Target, a DUF3509 domain-containing protein from Pseudomonas: MSPERIAEILEQYLPFYECRISREADGQLTLHFDSRVTTRTHFTIPGVQPELITSEPAVRALSRALGNEFALVRAGQRRAPQVAAFGLHQGR

Starting nanobody, numbered sequentially along its chain: QVKLEESGGGLVQAGGSLRLSCAASERTSGIFAMAWFRQAPGAEREFVAVISTDDGDTYYADSVKGRFTISRDNAKVTVYLQMNNLKREDTAVYFCAVLMLRRYGGRFKLITYWGQGTQVTVSS

In silico complex, binder last:
């Protein structure tokens, strides 16, 4: 599965983020997320082993976990009404 | 560090059943999924099943759908794989995996802990 396809799947489950994937020298991937809603909100997930994200089911589980963590960070920084208002969309 | 201990592997006849277990050495926060992978001799490690820790959603590789069931114990960091109607093609070393997100100073890191593996051999 190509990095572009993985990023497309991640964006399907994280529609408020643009996802880019870079490859590190050791073959691990770094996932970059930029919020489409708020400027300067950027999340980075380094050290991703490619074998963990070569199947859509694994990418799906990761996307849900990332969505939850992003929401917690935003809530901790400020009340994040967009995330709270869309809690039913995230299925939590 | 999370240490994983697998058990339940062995030799079984085709059509038989086995139940694999995997227990984490300690509870830790940030675990979002638990999974089983397998690796046959000379092959790449392949996905078998995954379970989400927050709502219990499961996903299976097509080759095991309807025959394998992943489950977990909410009170413990323990994942199970019930393997029914086993086929020769299921012969492999089975690895459990625990997937975690850790926050480091405003960044996240995906961490995977792997078990050492347990052999499943399906005869005849």
């Amino acid at each position: 599965m190509s990095p572009e396809r993985i990023a497309e799947i991640l964006e399907q489950y994280l529609p408020f983020y643009e996802c880019r994937i870079s490859r590190e020298a050791d073959g691990q991937l770094t996932l970059h997320f930029d919020s489409r809603v708020t400027t300067r909100t950027h999340f980075t997930i380094p050290g991703v082993q490619p074998e963990l994200i070569t199947s859509e089911p694994a990418v799906r589980a990761l996307s849900r976990a990332l969505g939850n963590e992003f929401a917690l960070v935003r809530a901790g920084q400020r009340r994040a009404p967009q995330v709270a208002a869309f809690g039913l969309h995230q299925g939590r | 560090q999370v240490k994983l201990e697998e058990s339940g592997g062995g030799l079984v006849q085709a059509g038989g059943s086995l139940r694999l277990s995997c227990a984490a050495s300690e509870r830790t926060s940030g675990i979002f999924a638990m999974a089983w992978f397998r690796q046959a001799p000379g092959a790449e490690r392949e996905f078998v099943a995954v379970i989400s820790t927050d709502d219990g959603d499961t996903y299976y590789a097509d080759s095991v759908k309807g025959r394998f069931t992943i489950s977990r114990d909410n009170a413990k960091v323990t994942v199970y794989l019930q393997m029914n109607n086993l086929k020769r093609e299921d012969t492999a070393v089975y690895f459990c995996a625990v997937l975690m997100l850790r926050r480091y100073g405003g960044r996240f890191k995906l961490i995977t802990y792997w078990g050492q593996g347990t052999q499943v051999t399906v005869s005849s």

All structures and effects described here are computed predictions, and none has been confirmed by experiment.

## Variant 1: Asp55Tyr

Q: What happens when Asp55Tyr puts an aromatic ring in place of an acid in the binder's CDR2?

A: Predicted binding is about the same, so the starting design remains the parent, the best design so far. Asp55 forms a salt bridge with target Arg64, whereas tyrosine rests against target Arg92, and binder Tyr59 loses touch with target Arg60. The new packing may offset these losses.

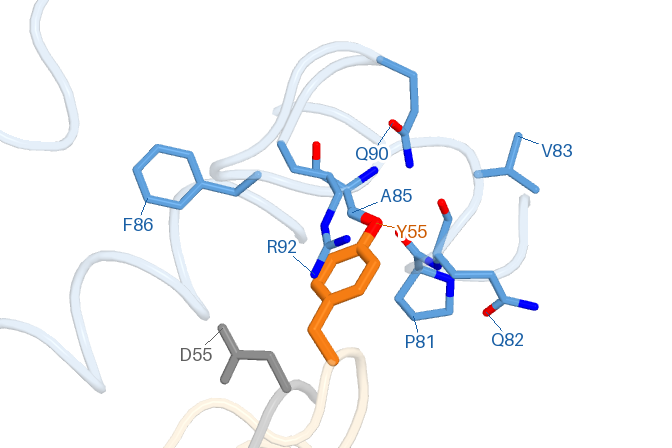
Asp55Tyr, with the old side chain in gray, the new one in orange and target residues, including Phe86, Gln90 and Arg92, in blue. These views use one predicted model apiece and draw its polar contacts as dashes; some don't hold up in repeat predictions, and the text doesn't count them.

## Variant 2: Leu110Tyr

Q: How does the binder respond to a larger side chain in CDR3, Leu110Tyr?

A: The predicted effect is neutral, and the parent stays. Tyrosine keeps leucine's contacts with target Val48 and Leu62 and also reaches target Leu52. Elsewhere, binder Arg45 loses its salt bridge to target Glu51, and binder Phe108 its backbone hydrogen bond to target Thr44, which may cancel the gain.

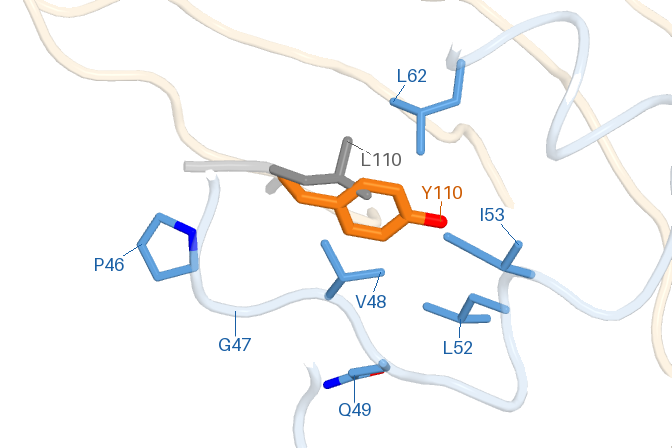
Leu110Tyr among target residues including Val48, Leu52 and Leu62.

## Variant 3: Leu101Trp

Q: What about enlarging another CDR3 leucine, with Leu101Trp?

A: This is predicted to weaken binding and is not kept. Leu101 lies against Ala65, Leu66 and Glu69 on a target helix. The tryptophan variant cannot be placed reliably, so its contacts are unknown, but the double ring may be too bulky for this spot.

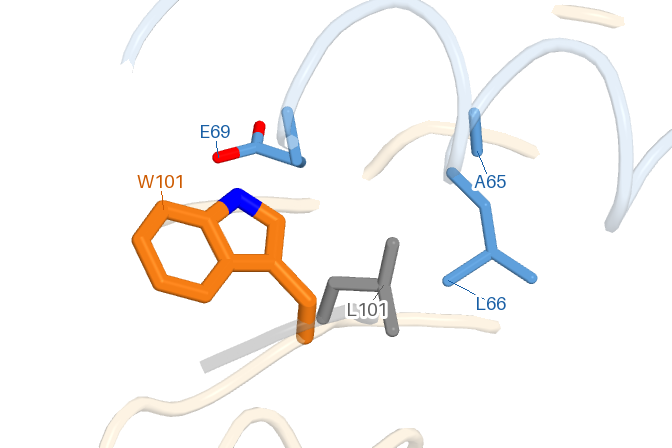
Leu101Trp laid onto the parent's pose, beside target Ala65, Leu66 and Glu69.

## Variant 4: Asp57Lys/Phe108Tyr/Lys109Arg

Q: Asp57Lys/Phe108Tyr/Lys109Arg combines a charge reversal in CDR2 with two conservative replacements in CDR3. What is the net effect?

A: Computed binding hardly moves, and the parent stands. Lys57 puts a positive charge near target Arg64, where aspartate makes a salt bridge. Tyr108 keeps target Phe43 and Glu69 and adds Ile45, but loses Phe70, Val73 and the backbone bond to Thr44. Position 109 only grazes the target either way. The salt bridge from binder Arg45 also disappears. With so much lost, the contacts do not explain the even result.

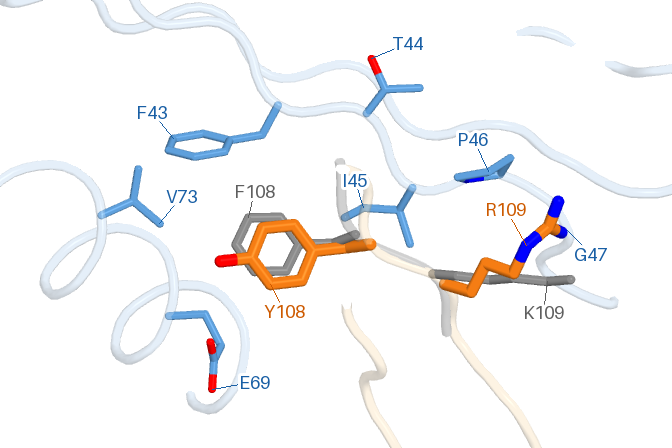
The Phe108Tyr/Lys109Arg replacements, with target residues including Phe43, Ile45 and Glu69.

## Variant 5: Tyr59Leu

Q: What follows when Tyr59Leu exchanges a CDR2 ring for an aliphatic side chain?

A: No clear change in binding is predicted, and Tyr59 stays. Tyrosine touches target Pro57 and Arg60, while leucine reaches only Pro57. In this parent, a hydrophobic contact with the proline may be enough.

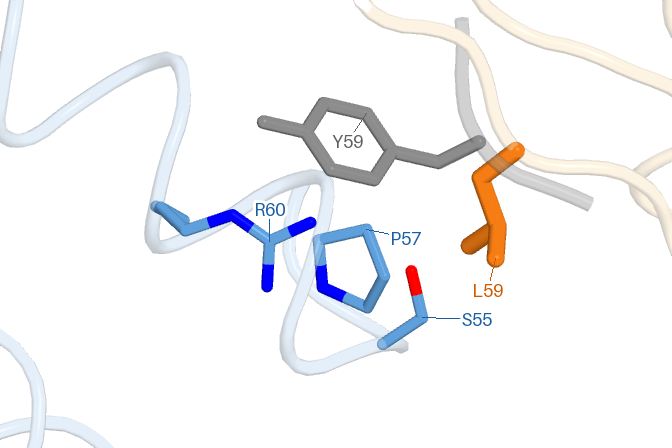
Tyr59Leu beside target Ser55, Pro57 and Arg60.

## Variant 6: Leu101Lys

Q: How does a positive charge in CDR3 fare, introduced by Leu101Lys?

A: It is computed to be unfavorable, so Leu101 remains. Lysine could in principle pair with target Glu69, but no dependable pose emerges. Leucine also covers the nonpolar target residues Ala65 and Leu66. Taken with the tryptophan result, this suggests a preference for a hydrophobic side chain of moderate size.

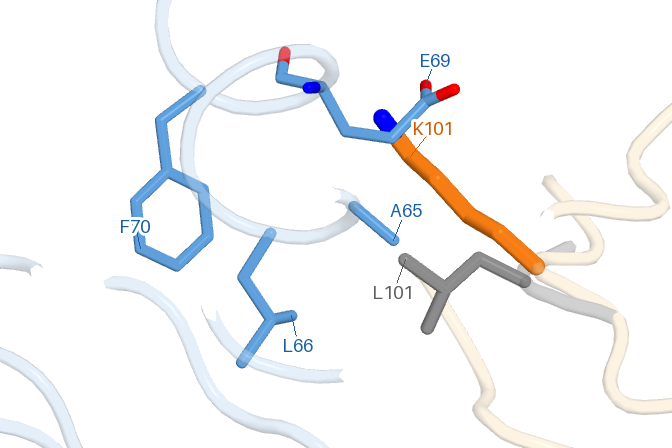
Leu101Lys laid onto the parent's pose, near target Ala65, Leu66, Glu69 and Phe70.

## Variant 7: Ser52Leu

Q: Ser52Leu makes a small polar residue in CDR2 larger and hydrophobic. Which way does the prediction go?

A: The replacement is predicted to strengthen binding, and this variant becomes the parent. Serine has no consistent partner, whereas leucine leans on target Arg64, probably using the nonpolar stretch of that long side chain. Binder Leu110 also gains contact with target Leu52, while binder Phe32 loses target Leu62.

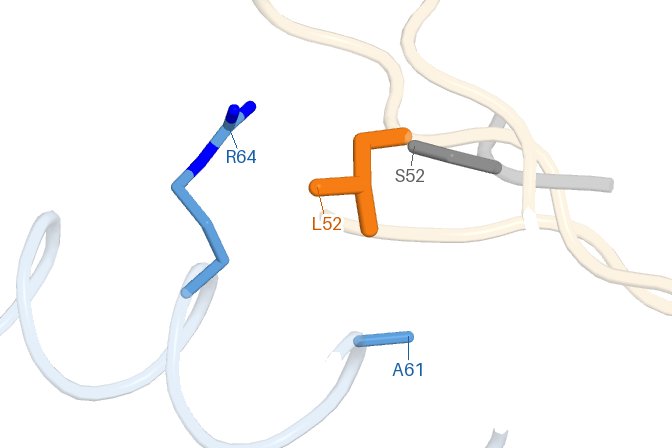
Ser52Leu next to target Ala61 and Arg64.

## Variant 8: Thr112Leu

Q: What does a similar replacement, Thr112Leu, do near the end of CDR3?

A: The predicted effect is negative, and Thr112 is retained. Threonine brushes target Gln49 and Leu52, and leucine only Gln49. Binder Phe32 regains target Leu62, but the binder's framework Trp114 comes away from target Leu52. The larger side chain may disturb its neighbor's packing while adding little of its own.

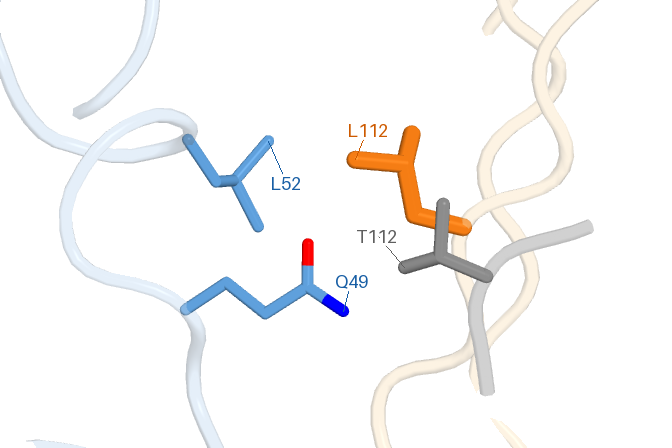
Thr112Leu with target Gln49 and Leu52.

## Variant 9: Ser29Asp

Q: What comes of adding a negative charge to CDR1 with Ser29Asp?

A: Predicted binding is essentially unchanged, and so the parent stays. Neither serine nor aspartate makes a lasting contact with the target, which is probably why the charge matters little.

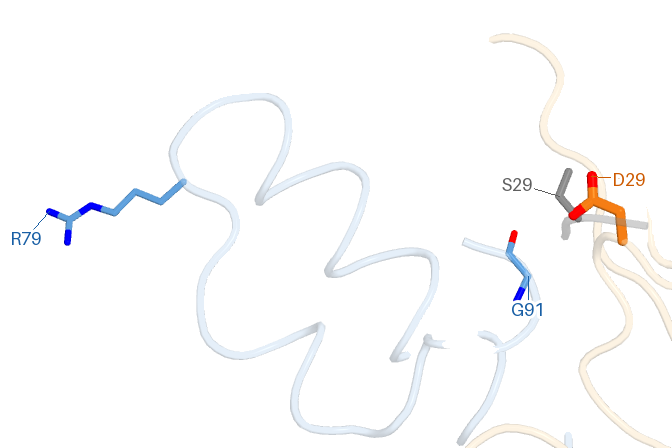
Ser29Asp, shown with target Arg79 and Gly91.

## Variant 10: Phe32Tyr/Leu52Ser/Thr112Ala

Q: Phe32Tyr/Leu52Ser/Thr112Ala alters all three CDRs and restores the original serine. How does it compare?

A: It is computed to be about level with the parent, which is retained. Ser52 gives up the packing against target Arg64. Meanwhile Tyr32 adds target Ala61 and Leu62 to the existing Ala65 contact, and Ala112 settles against target Leu52, which threonine only skims. Binder Phe37 and Phe47 lose some framework packing. The gains may compensate for removing leucine, but their shares cannot be separated.

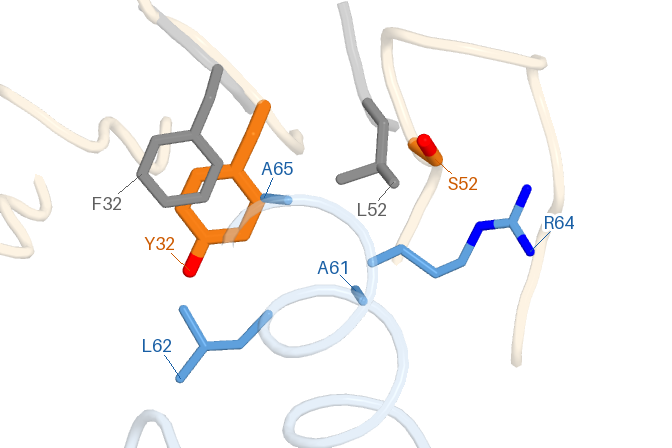
The Phe32Tyr/Leu52Ser replacements beside target Ala61, Leu62, Arg64 and Ala65.

## Variant 11: Leu52Tyr

Q: What if that CDR2 position takes a ring, through Leu52Tyr?

A: This is predicted to weaken binding greatly, and the binder keeps Leu52. Leucine sits against target Arg64, but with tyrosine the complex has no trustworthy arrangement. A plausible reading is that serine is too small to reach, leucine fits, and a rigid ring crowds the helix.

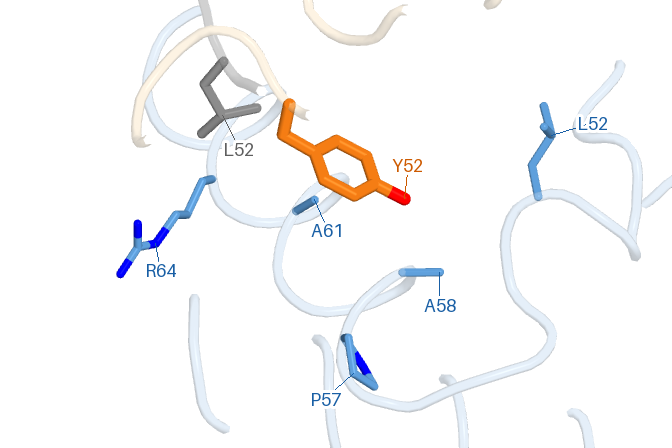
Binder Leu52Tyr, with target residues including Pro57, Ala61 and Arg64.

## Variant 12: Ser29Glu/Arg107Pro/Phe108Lys

Q: Ser29Glu/Arg107Pro/Phe108Lys puts an acid in CDR1, and a proline and a lysine in CDR3. What results?

A: The computed effect is neutral, and none is carried forward. Position 29 stays out of steady contact, and position 107 still only grazes target Thr44. Lys108 trades phenylalanine's contacts with target Phe43, Ile45 and Phe70, and its backbone bond to Thr44, for a salt bridge with Glu69. That bridge, with new packing of binder Lys109 against target Pro46 and Gly47, may balance losses here and elsewhere in CDR3.

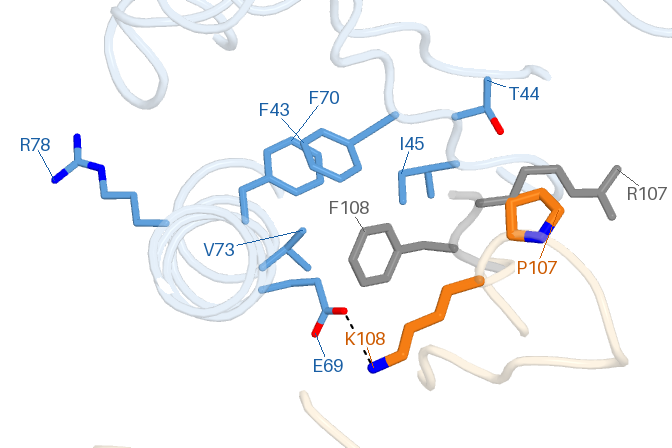
The Arg107Pro/Phe108Lys replacements, with target residues including Phe43, Thr44, Glu69 and Phe70.

## Variant 13: Gly106Asn

Q: What happens when Gly106Asn gives a flexible CDR3 position a side chain?

A: The predicted effect is positive, making this the new parent. Glycine makes only glancing contact with target His42, Phe43 and Thr44. Asparagine hydrogen-bonds to the His42 backbone, lies against Phe43 and pairs its own backbone with that of Thr44. An exposed strand edge offers free hydrogen-bonding groups, and satisfying them probably anchors the loop.

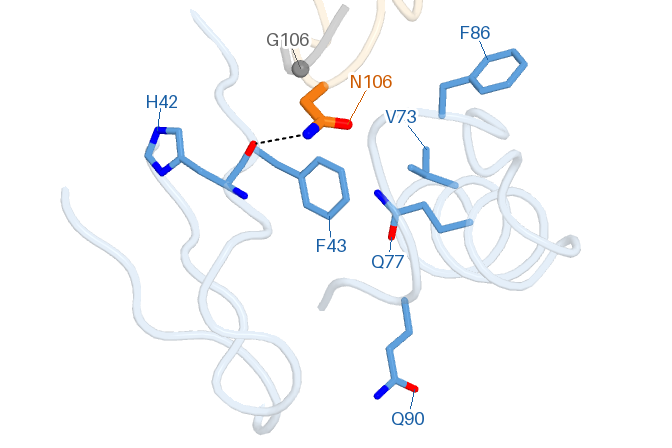
Gly106Asn with target residues including His42, Phe43 and Val73.

## Variant 14: Arg107Thr

Q: Next door in CDR3, Arg107Thr shortens a side chain and removes its charge. How does it fare?

A: It is computed to be favorable and joins the parent. Both residues rest on target Pro46, but threonine adds a hydrogen bond to target Thr44. Its beta-branched shape also suits an extended backbone, which may help the loop lie along the target strand.

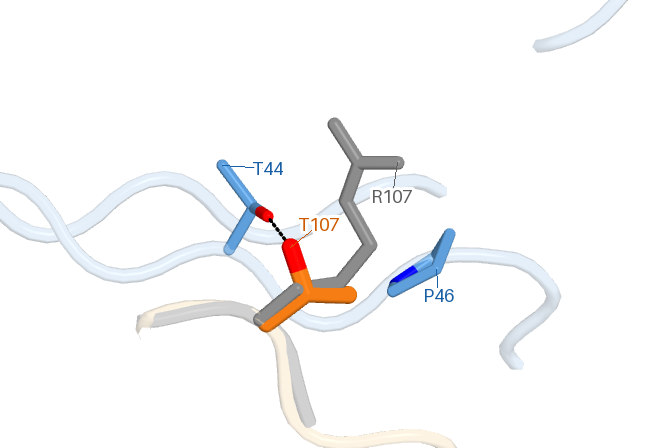
Arg107Thr beside target Thr44 and Pro46.

## Variant 15: Tyr104Ser/Lys109Thr/Leu110Tyr

Q: Tyr104Ser/Lys109Thr/Leu110Tyr revisits tyrosine at 110 while shrinking two other CDR3 residues. What is the outcome?

A: The combination is predicted to strengthen binding and becomes the parent. Position 104 has no stable contact before or after, and Thr109 gains just a light touch on target Pro46. Tyr110 keeps target Val48, Leu52 and Leu62, adding Ile45 and a backbone hydrogen bond with Pro46. Binder Phe32 regains target Leu62, while binder Thr107 loses its bond to target Thr44.

Fuller packing and longer strand pairing may explain the gain. Yet Leu110Tyr alone is neutral in the starting design, so it cannot take the credit by itself.

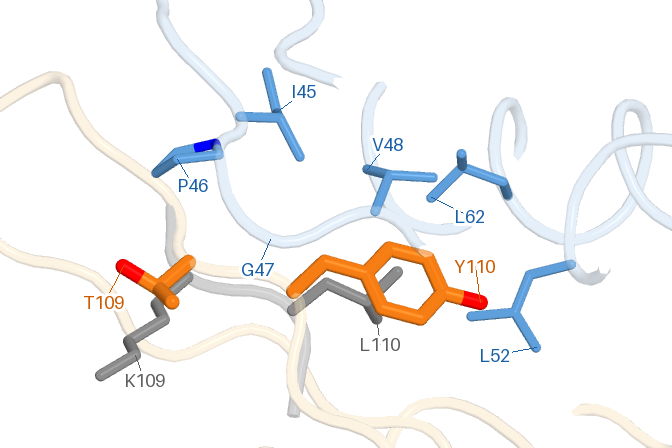
The Lys109Thr/Leu110Tyr replacements, with target residues including Ile45, Pro46, Val48, Leu52 and Leu62.

## Variant 16: Tyr59Val

Q: What does a short aliphatic side chain do in CDR2, with Tyr59Val?

A: The predicted effect is strongly negative, and Tyr59 stays. In this parent, tyrosine spans target Pro57, Arg60 and Ala61 and hydrogen-bonds to Arg64, while valine retains only Pro57. Binder Trp114 also loses target Glu51, although binder Thr109 gains packing on target Pro46. The contrast with the neutral Tyr59Leu may reflect valine's shorter reach, or the greater role that tyrosine now plays.

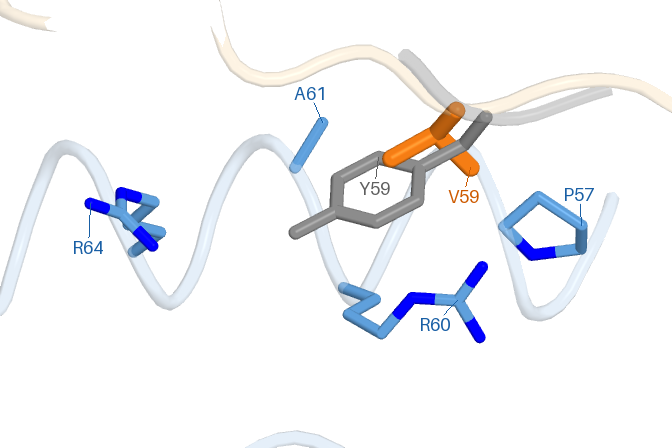
Tyr59Val beside target Pro57, Arg60, Ala61 and Arg64.

## The resulting design

The best design overall is variant 15, carrying Ser52Leu/Tyr104Ser/Gly106Asn/Arg107Thr/Lys109Thr/Leu110Tyr. It is predicted to bind far better than the starting nanobody.

Its sequence: QVKLEESGGGLVQAGGSLRLSCAASERTSGIFAMAWFRQAPGAEREFVAVILTDDGDTYYADSVKGRFTISRDNAKVTVYLQMNNLKREDTAVYFCAVLMLRRSGNTFTYITYWGQGTQVTVSS

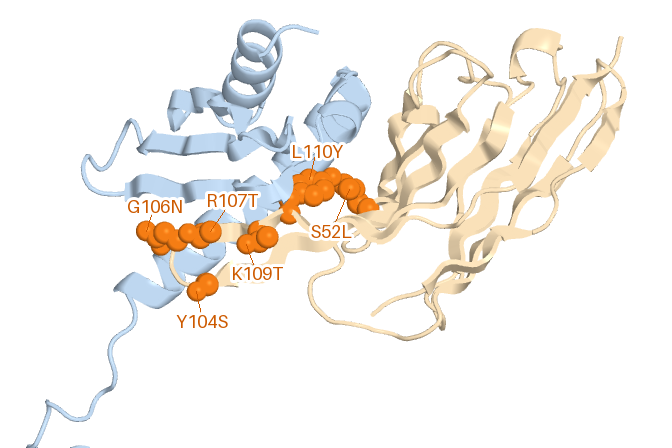
The whole final complex, with the target in pale blue, the binder in pale orange and the side chains that differ from the start as orange spheres.

## What this target wants

The predictions favor a CDR3 that runs along the target strand from His42 to Pro46, with backbone hydrogen bonds from binder positions 106, 108 and 110. Asparagine suits 106 and threonine suits 107. Tyr110, favorable in combination with other replacements, covers target Ile45, Val48, Leu52 and Leu62. Binder Phe108 links the target's strand and helix, though tyrosine and lysine are tolerated there in combined variants.

Against the target helix, the predictions favor medium-sized hydrophobic side chains: binder Leu52 on target Ala61 and Arg64, and binder Leu101 on target Ala65 and Leu66. The binder's Tyr59, Asp54, Asp55 and Asp57 surround target Arg64, although not every salt bridge appears necessary. Its framework residues Phe37, Arg45, Phe47 and Trp114 complete the interface around target Glu51, Leu52 and Pro57.

The binder replacements that the predictions advise against are tyrosine at 52, tryptophan or lysine at 101, valine at 59 and leucine at 112.